# Reading the interface between a minibinder and a YppF-like protein

A tyrosine on one of the target's helices sits between the binder's two helices, offering a ring for packing and a hydroxyl for hydrogen bonding. The target is a YppF-like protein from Bacillaceae, and its partner is an 89-residue minibinder. Every structure and effect described here comes from a computer prediction of the interface, not from measurement.

Target sequence: MNVHELRVKFFQFREYETENANELLDFAKRVYIQNEISICDYRNLVRELESLGAEIPEDNIDHSLIENSF

Starting binder: SKKIMRTIRKIHRTKQQIIRYQRELERVMKDLIAAANNPGGPYYQYVGDYTRDADRVKGKINKLLRRLAKLQKKARRLIKEYQKALANQ

In silico complex, binder last:
Amino acid sequence: MNVHELRVKFFQFREYETENANELLDFAKRVYIQNEISICDYRNLVRELESLGAEIPEDNIDHSLIENSF
Amino acid sequence: SKKIMRTIRKIHRTKQQIIRYQRELERVMKDLIAAANNPGGPYYQYVGDYTRDADRVKGKINKLLRRLAKLQKKARRLIKEYQKALANQ
Repeated sequence: MNVHELRVKFFQFREYETENANELLDFAKRVYIQNEISICDYRNLVRELESLGAEIPEDNIDHSLIENSF
Repeated sequence: SKKIMRTIRKIHRTKQQIIRYQRELERVMKDLIAAANNPGGPYYQYVGDYTRDADRVKGKINKLLRRLAKLQKKARRLIKEYQKALANQ
């Protein structure tokens, strides 16, 4: 999987387009956790996104996995 | 209702466990990427170990997510039953 394919998946999930490399990086981690991509795919995406200017934040927790009202 | 409150407490604890494992996964993934990007470095030999560790922690997160979903379903059912019981008083 490459960043273009990730942007397509992002649009399918969020219903808006993004050029923000950090949003795409957060999304790549989400789809890895959900078993939609492999760790190898994730490594390749991180490498490509960092070359596009992404910075990996120190606290990279995806709270959307647990944000239900309970 | 005591059953509802016990279930909500289990939900909160499960969410905290998921957060802790997400932090562990982040640390392992950072180590994996750093090692993989430095083939001449001292940690490249551990890329396979880091990969297995990342997949193992991911497995724990997914197990906890399934548990969280079951607990949330239980909580919704218990709240519905409680509301029905109140309406019948």

Each change is made on the running best, which is initially the starting binder.

## Design 1: N62Q

Binder Asn62, on helix 2, hydrogen-bonds to the backbone of target Ile33. Would N62Q be predicted to mature affinity?

Result: No, predicted affinity stays about flat. The longer glutamine keeps that bond and adds one to target Asn35, to no evident benefit. Asn62 stays.

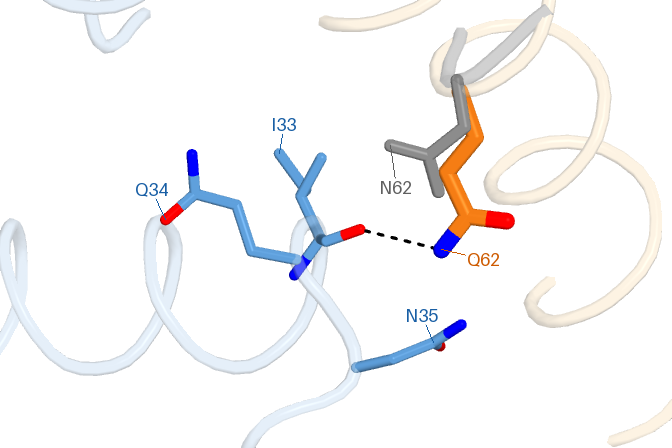
N62Q beside target Ile33, Gln34 and Asn35, with the old side chain gray, the new one orange and target residues blue. In every panel, a dashed line is a polar contact in that particular model; the text goes by what most predictions agree on, which may be fewer bonds.

## Design 2: A54G

The backbone of binder Ala54, on helix 2, hydrogen-bonds to target Tyr32. How is the A54G variant expected to bind compared with the running best?

Result: It is expected to bind more weakly, so Ala54 stays. No reliable bound arrangement emerges. Glycine could make the same backbone bond, but its flexibility may loosen the helix.

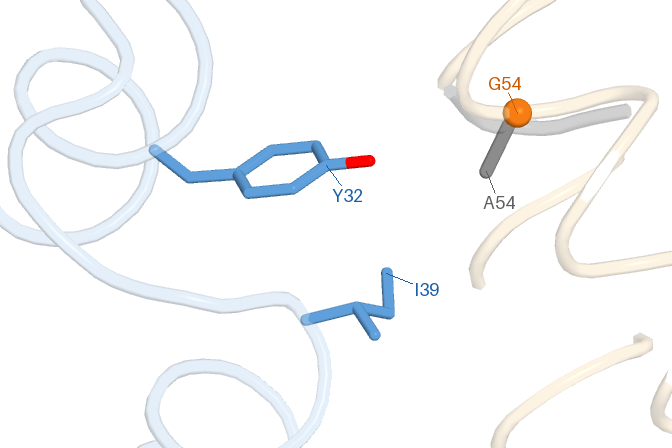
A54G with target Tyr32 and Ile39.

## Design 3: I19V

Binder Ile19, on helix 1, rests against target Ile66. Would I19V be a gain or a loss for predicted binding?

Result: Neither one, and Ile19 remains. The shorter valine only grazes target Ile61 and Ile66, suggesting that snug packing here is dispensable.

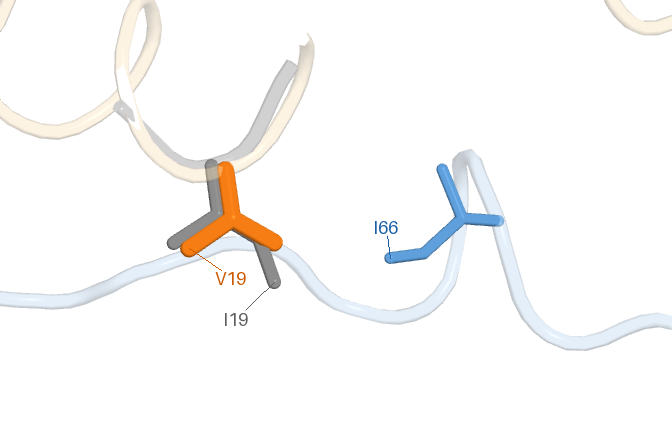
I19V next to target Ile66.

## Design 4: L25Y

Binder Leu25, on helix 1, nestles against target Tyr32 and Ile33. Quick check on L25Y: predicted gain, loss, or wash?

Result: A large loss, so Leu25 stays. The binder cannot be placed with confidence. Tyrosine's rigid ring and polar tip probably fit poorly in a hydrophobic space that suits leucine.

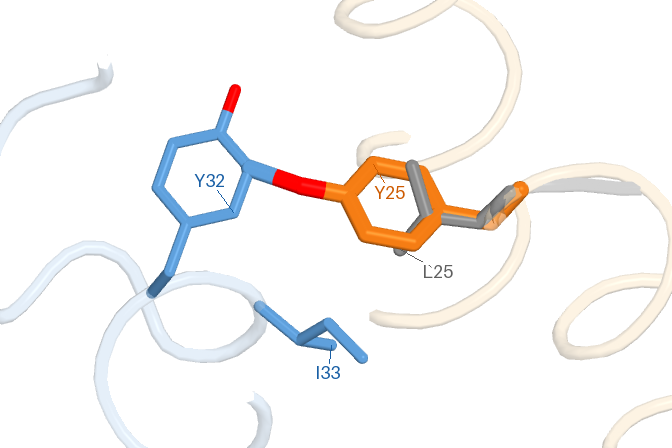
L25Y with target Tyr32 and Ile33.

## Design 5: N62E

On helix 2, the amide of binder Asn62 bonds to the backbone of target Ile33. Would N62E count as affinity-maturing in the prediction?

Result: No, it erodes predicted affinity and is dropped. The docking is uncertain, leaving no contacts to interpret. Glutamate's negative charge may be unwelcome near the target's backbone carbonyls.

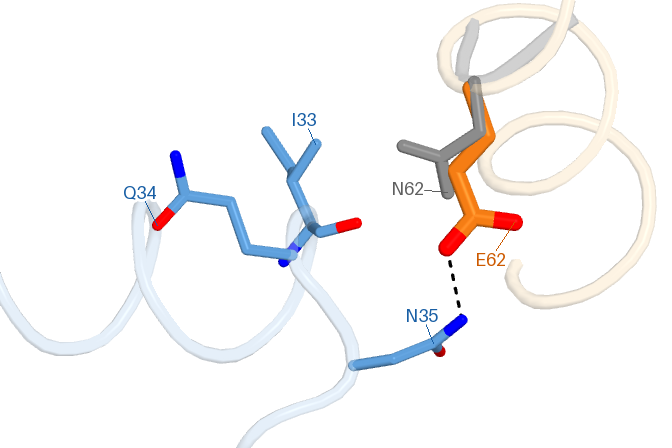
N62E near target Ile33, Gln34 and Asn35.

## Design 6: Q72R

Binder Gln72, on helix 2, hydrogen-bonds to target Asn68. How does modelled binding of the Q72R variant compare with the running best?

Result: It is much the same, so Gln72 stays. Arginine bonds to the backbone of target Ile66 and Phe70 and lies against Asn68 and Phe70. Binder Lys15, however, loses contacts along that same stretch, so one positive side chain may simply be replacing another.

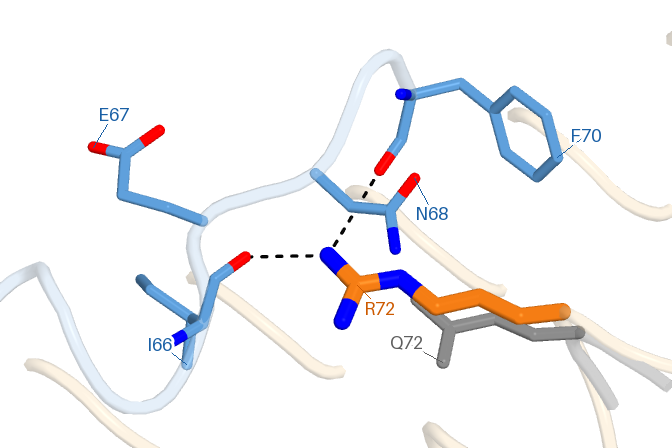
Q72R with target Ile66, Glu67, Asn68 and Phe70.

## Design 7: A54Y

Binder Ala54 lies where the backbone of helix 2 bonds to target Tyr32. Would A54Y be a gain or a loss for computed binding?

Result: A large loss, with no dependable model of the complex. A bulky ring probably blocks the helix's close approach. Given the glycine result, this position seems to need a small residue that also favors a helix, and Ala54 stays.

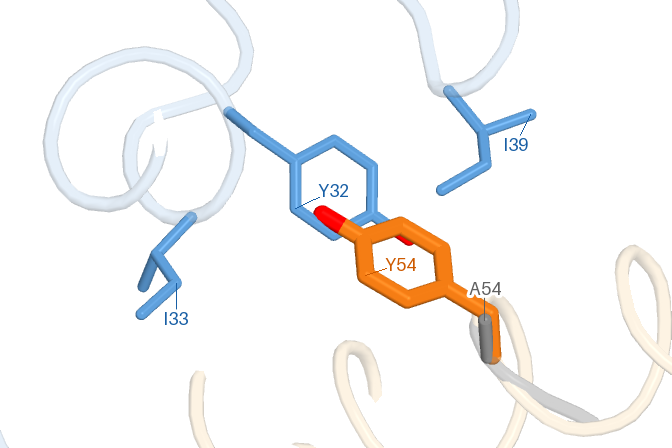
A54Y laid onto the earlier design's pose, with target Tyr32, Ile33 and Ile39.

## Design 8: E26N

Binder Glu26, on helix 1, forms a salt bridge with target Lys29 and both touches and hydrogen-bonds to target Asn60. Is E26N a predicted gain, loss, or wash?

Result: Gain, and E26N enters the running best. Asparagine hydrogen-bonds to target Lys29 and to the backbone of target Pro57, Glu58 and Asn60, while binder Ile19, Gln22 and Arg27 gain packing along the same loop. A neutral amide, able to donate as well as accept hydrogen bonds, likely suits this acidic loop better than a carboxylate does.

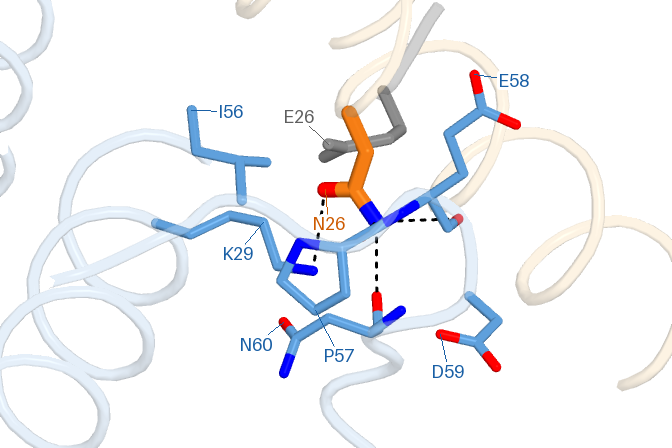
E26N with target Lys29 and the stretch from Ile56 to Asn60.

## Design 9: I11M

Binder Ile11, on helix 1, touches Phe70 at the target's C-terminus. Would I11M be expected to mature affinity?

Result: No, computed affinity hardly moves, and Ile11 stays. Methionine meets the same ring, so either hydrophobic side chain seems adequate.

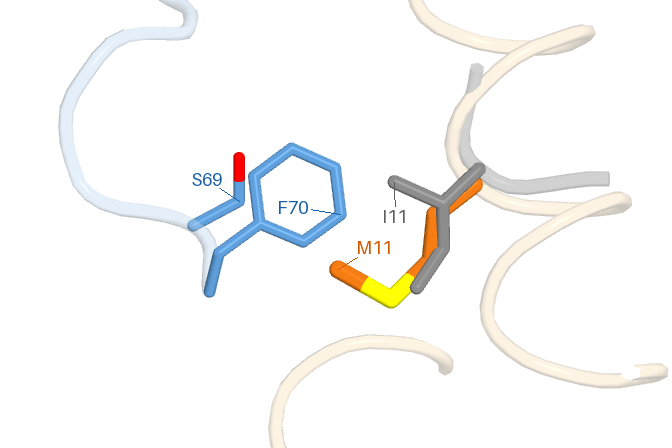
I11M beside target Ser69 and Phe70.

## Design 10: K58E

Binder Lys58, on helix 2, lies across target Tyr32 and Ile33 and hydrogen-bonds to target Asn35. How is the K58E variant predicted to bind relative to the running best?

Result: It is predicted to bind far more weakly, so Lys58 stays. No trustworthy pose is found. Glutamate shortens the hydrocarbon stem and reverses the charge at its tip, and either could be responsible.

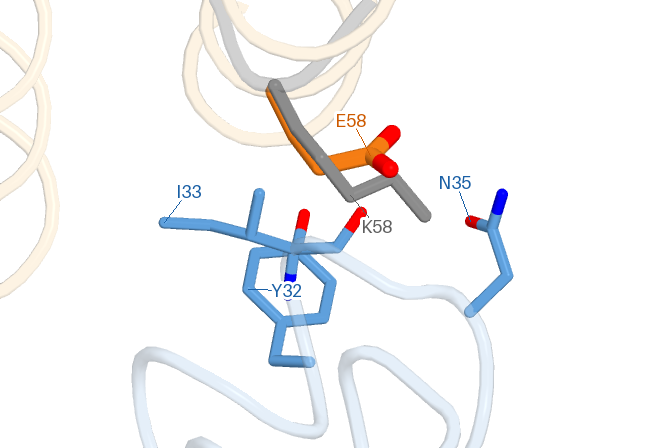
K58E with target Tyr32, Ile33 and Asn35.

## Design 11: I8Y

In the running best, binder Ile8 on helix 1 leans on target Phe70. Would I8Y be a gain or a loss for modelled binding?

Result: Neither one, and Ile8 remains. Tyrosine keeps the contact, and binder Gln72 now touches target Phe70 too, but pairing aromatic rings here appears to add little.

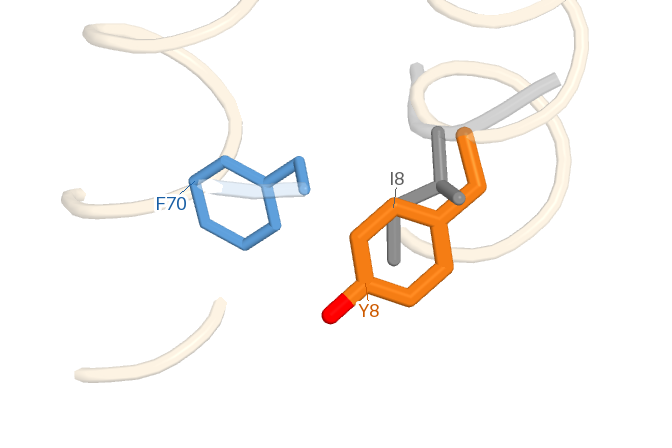
I8Y next to target Phe70.

## Design 12: I19R

Binder Ile19, on helix 1, now contacts target Ile61 as well as Ile66. Quick check on I19R: computed gain, loss, or wash?

Result: Wash, so Ile19 stays. Arginine touches the same residues, presumably through its hydrocarbon stem. As with valine, the position looks tolerant.

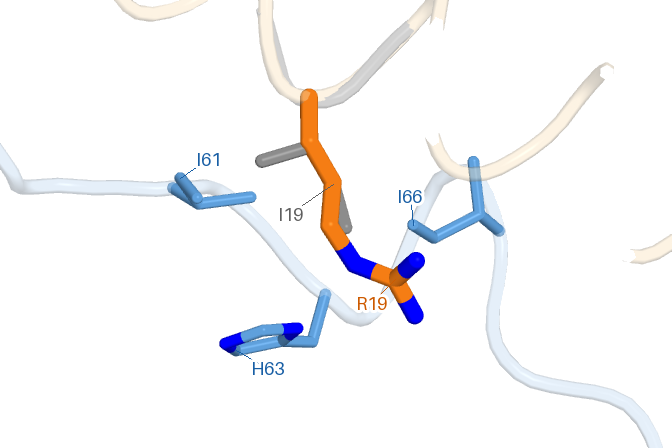
I19R with target Ile61, His63 and Ile66.

## Design 13: T51Q

Binder Thr51, on helix 2, sits against target Ile39. Would T51Q be predicted to mature affinity?

Result: Yes, predicted affinity rises, and T51Q joins E26N in the running best. Glutamine keeps that packing and hydrogen-bonds to target Arg43, while binder Ala54 gains contact with target Ile39. Longer reach probably helps, as may glutamine's greater preference for helices.

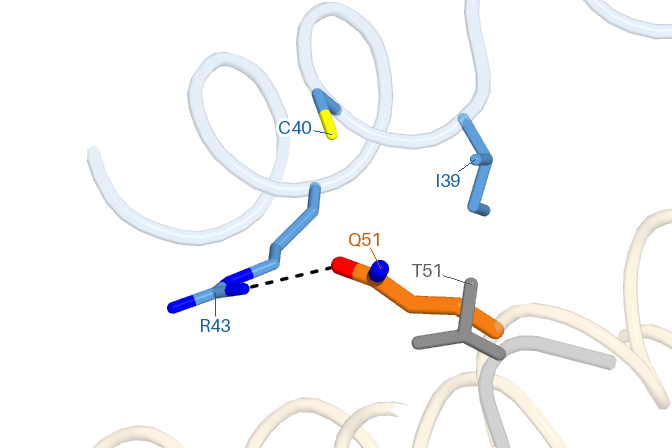
T51Q with target Ile39, Cys40 and Arg43.

## Design 14: M29L

Binder Met29, on helix 1, presses against target Ile39 and Tyr42. How is the M29L variant expected to bind compared with the running best?

Result: It is expected to bind more tightly, and M29L is carried forward. Leucine keeps target Tyr42 and trades target Ile39 for Lys29, which loses its contacts with binder Gln22. Binder Gln51 now also packs against target Arg43. The more compact, less flexible leucine may fit better, though the contacts alone do not settle it.

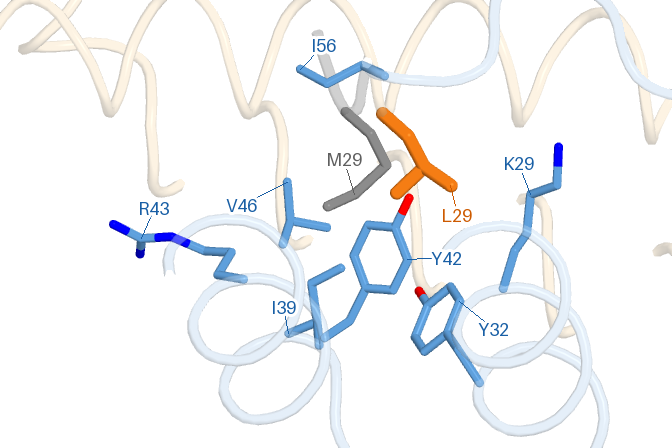
M29L among target Lys29, Tyr32, Ile39, Tyr42, Arg43, Val46 and Ile56.

## Design 15: V47W

Binder Val47, on helix 2, only brushes target Arg43. Would V47W be a gain or a loss for predicted binding?

Result: A loss, so Val47 stays. Tryptophan lies against target Arg43, but binder Gln51 loses its packing there. The large ring may displace a more useful contact than it supplies.

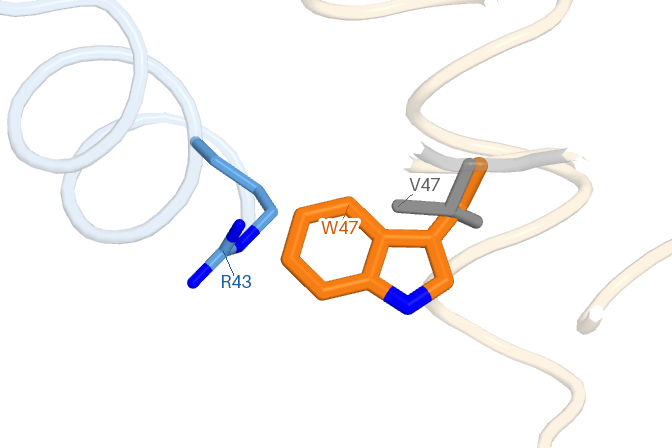
V47W beside target Arg43.

## Design 16: N62M

Binder Asn62, on helix 2, still bonds to the backbone of target Ile33. Is N62M a modelled gain, loss, or wash?

Result: Wash, and Asn62 stays. Methionine gives up the bond and rests on target Asn35. The bond thus looks replaceable, which points to charge as the likelier trouble with glutamate.

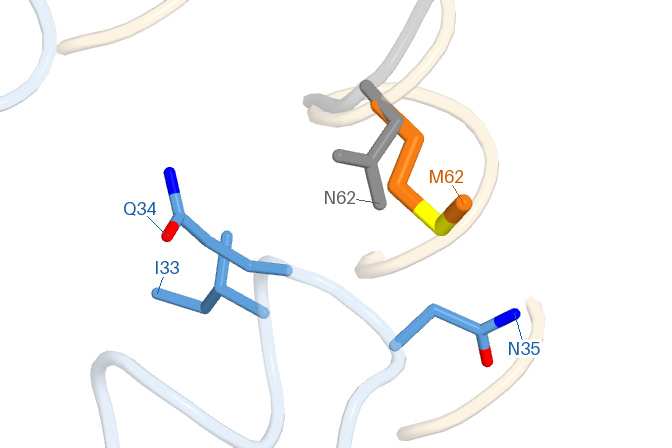
N62M with target Ile33, Gln34 and Asn35.

## The design with E26N, M29L and T51Q

The overall best carries these three changes. Its complex is modelled with confidence, and its predicted binding is far better than the starting binder's.

Final sequence: SKKIMRTIRKIHRTKQQIIRYQRELNRVLKDLIAAANNPGGPYYQYVGDYQRDADRVKGKINKLLRRLAKLQKKARRLIKEYQKALANQ

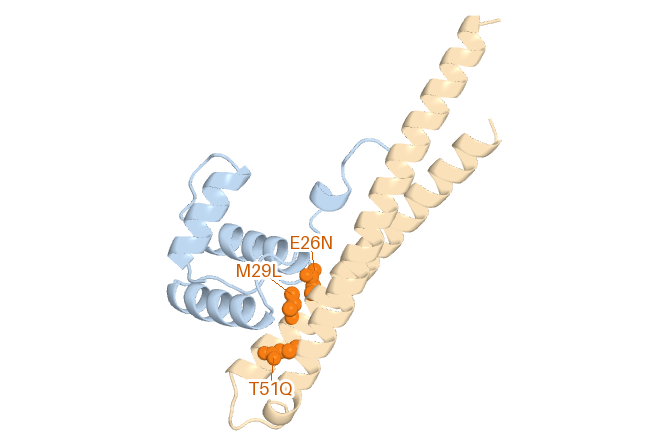
The whole final complex, with the target pale blue, the binder pale orange and the E26N, M29L and T51Q side chains as orange spheres.

## What this target wants from a binder

The predictions favor a close fit around target Tyr32 and Ile33. On the binder, that means an aliphatic leucine at 25, a small helix-forming alanine at 54 and a long, positive lysine at 58.

Around that core, they favor a neutral amide at binder position 26 for the backbone of the target's acidic loop, leucine at binder position 29 against target Tyr42, and glutamine at binder position 51 to reach target Arg43. Binder positions 8, 11, 19 and 72, which face the target's C-terminal stretch, accept the alternatives tried without benefiting from them.

On the binder, the predictions argue against bulky aromatic rings at 25, 47 and 54, glycine at 54, and glutamate at 58 or 62. They also suggest weighing any new contact against what its neighbors give up.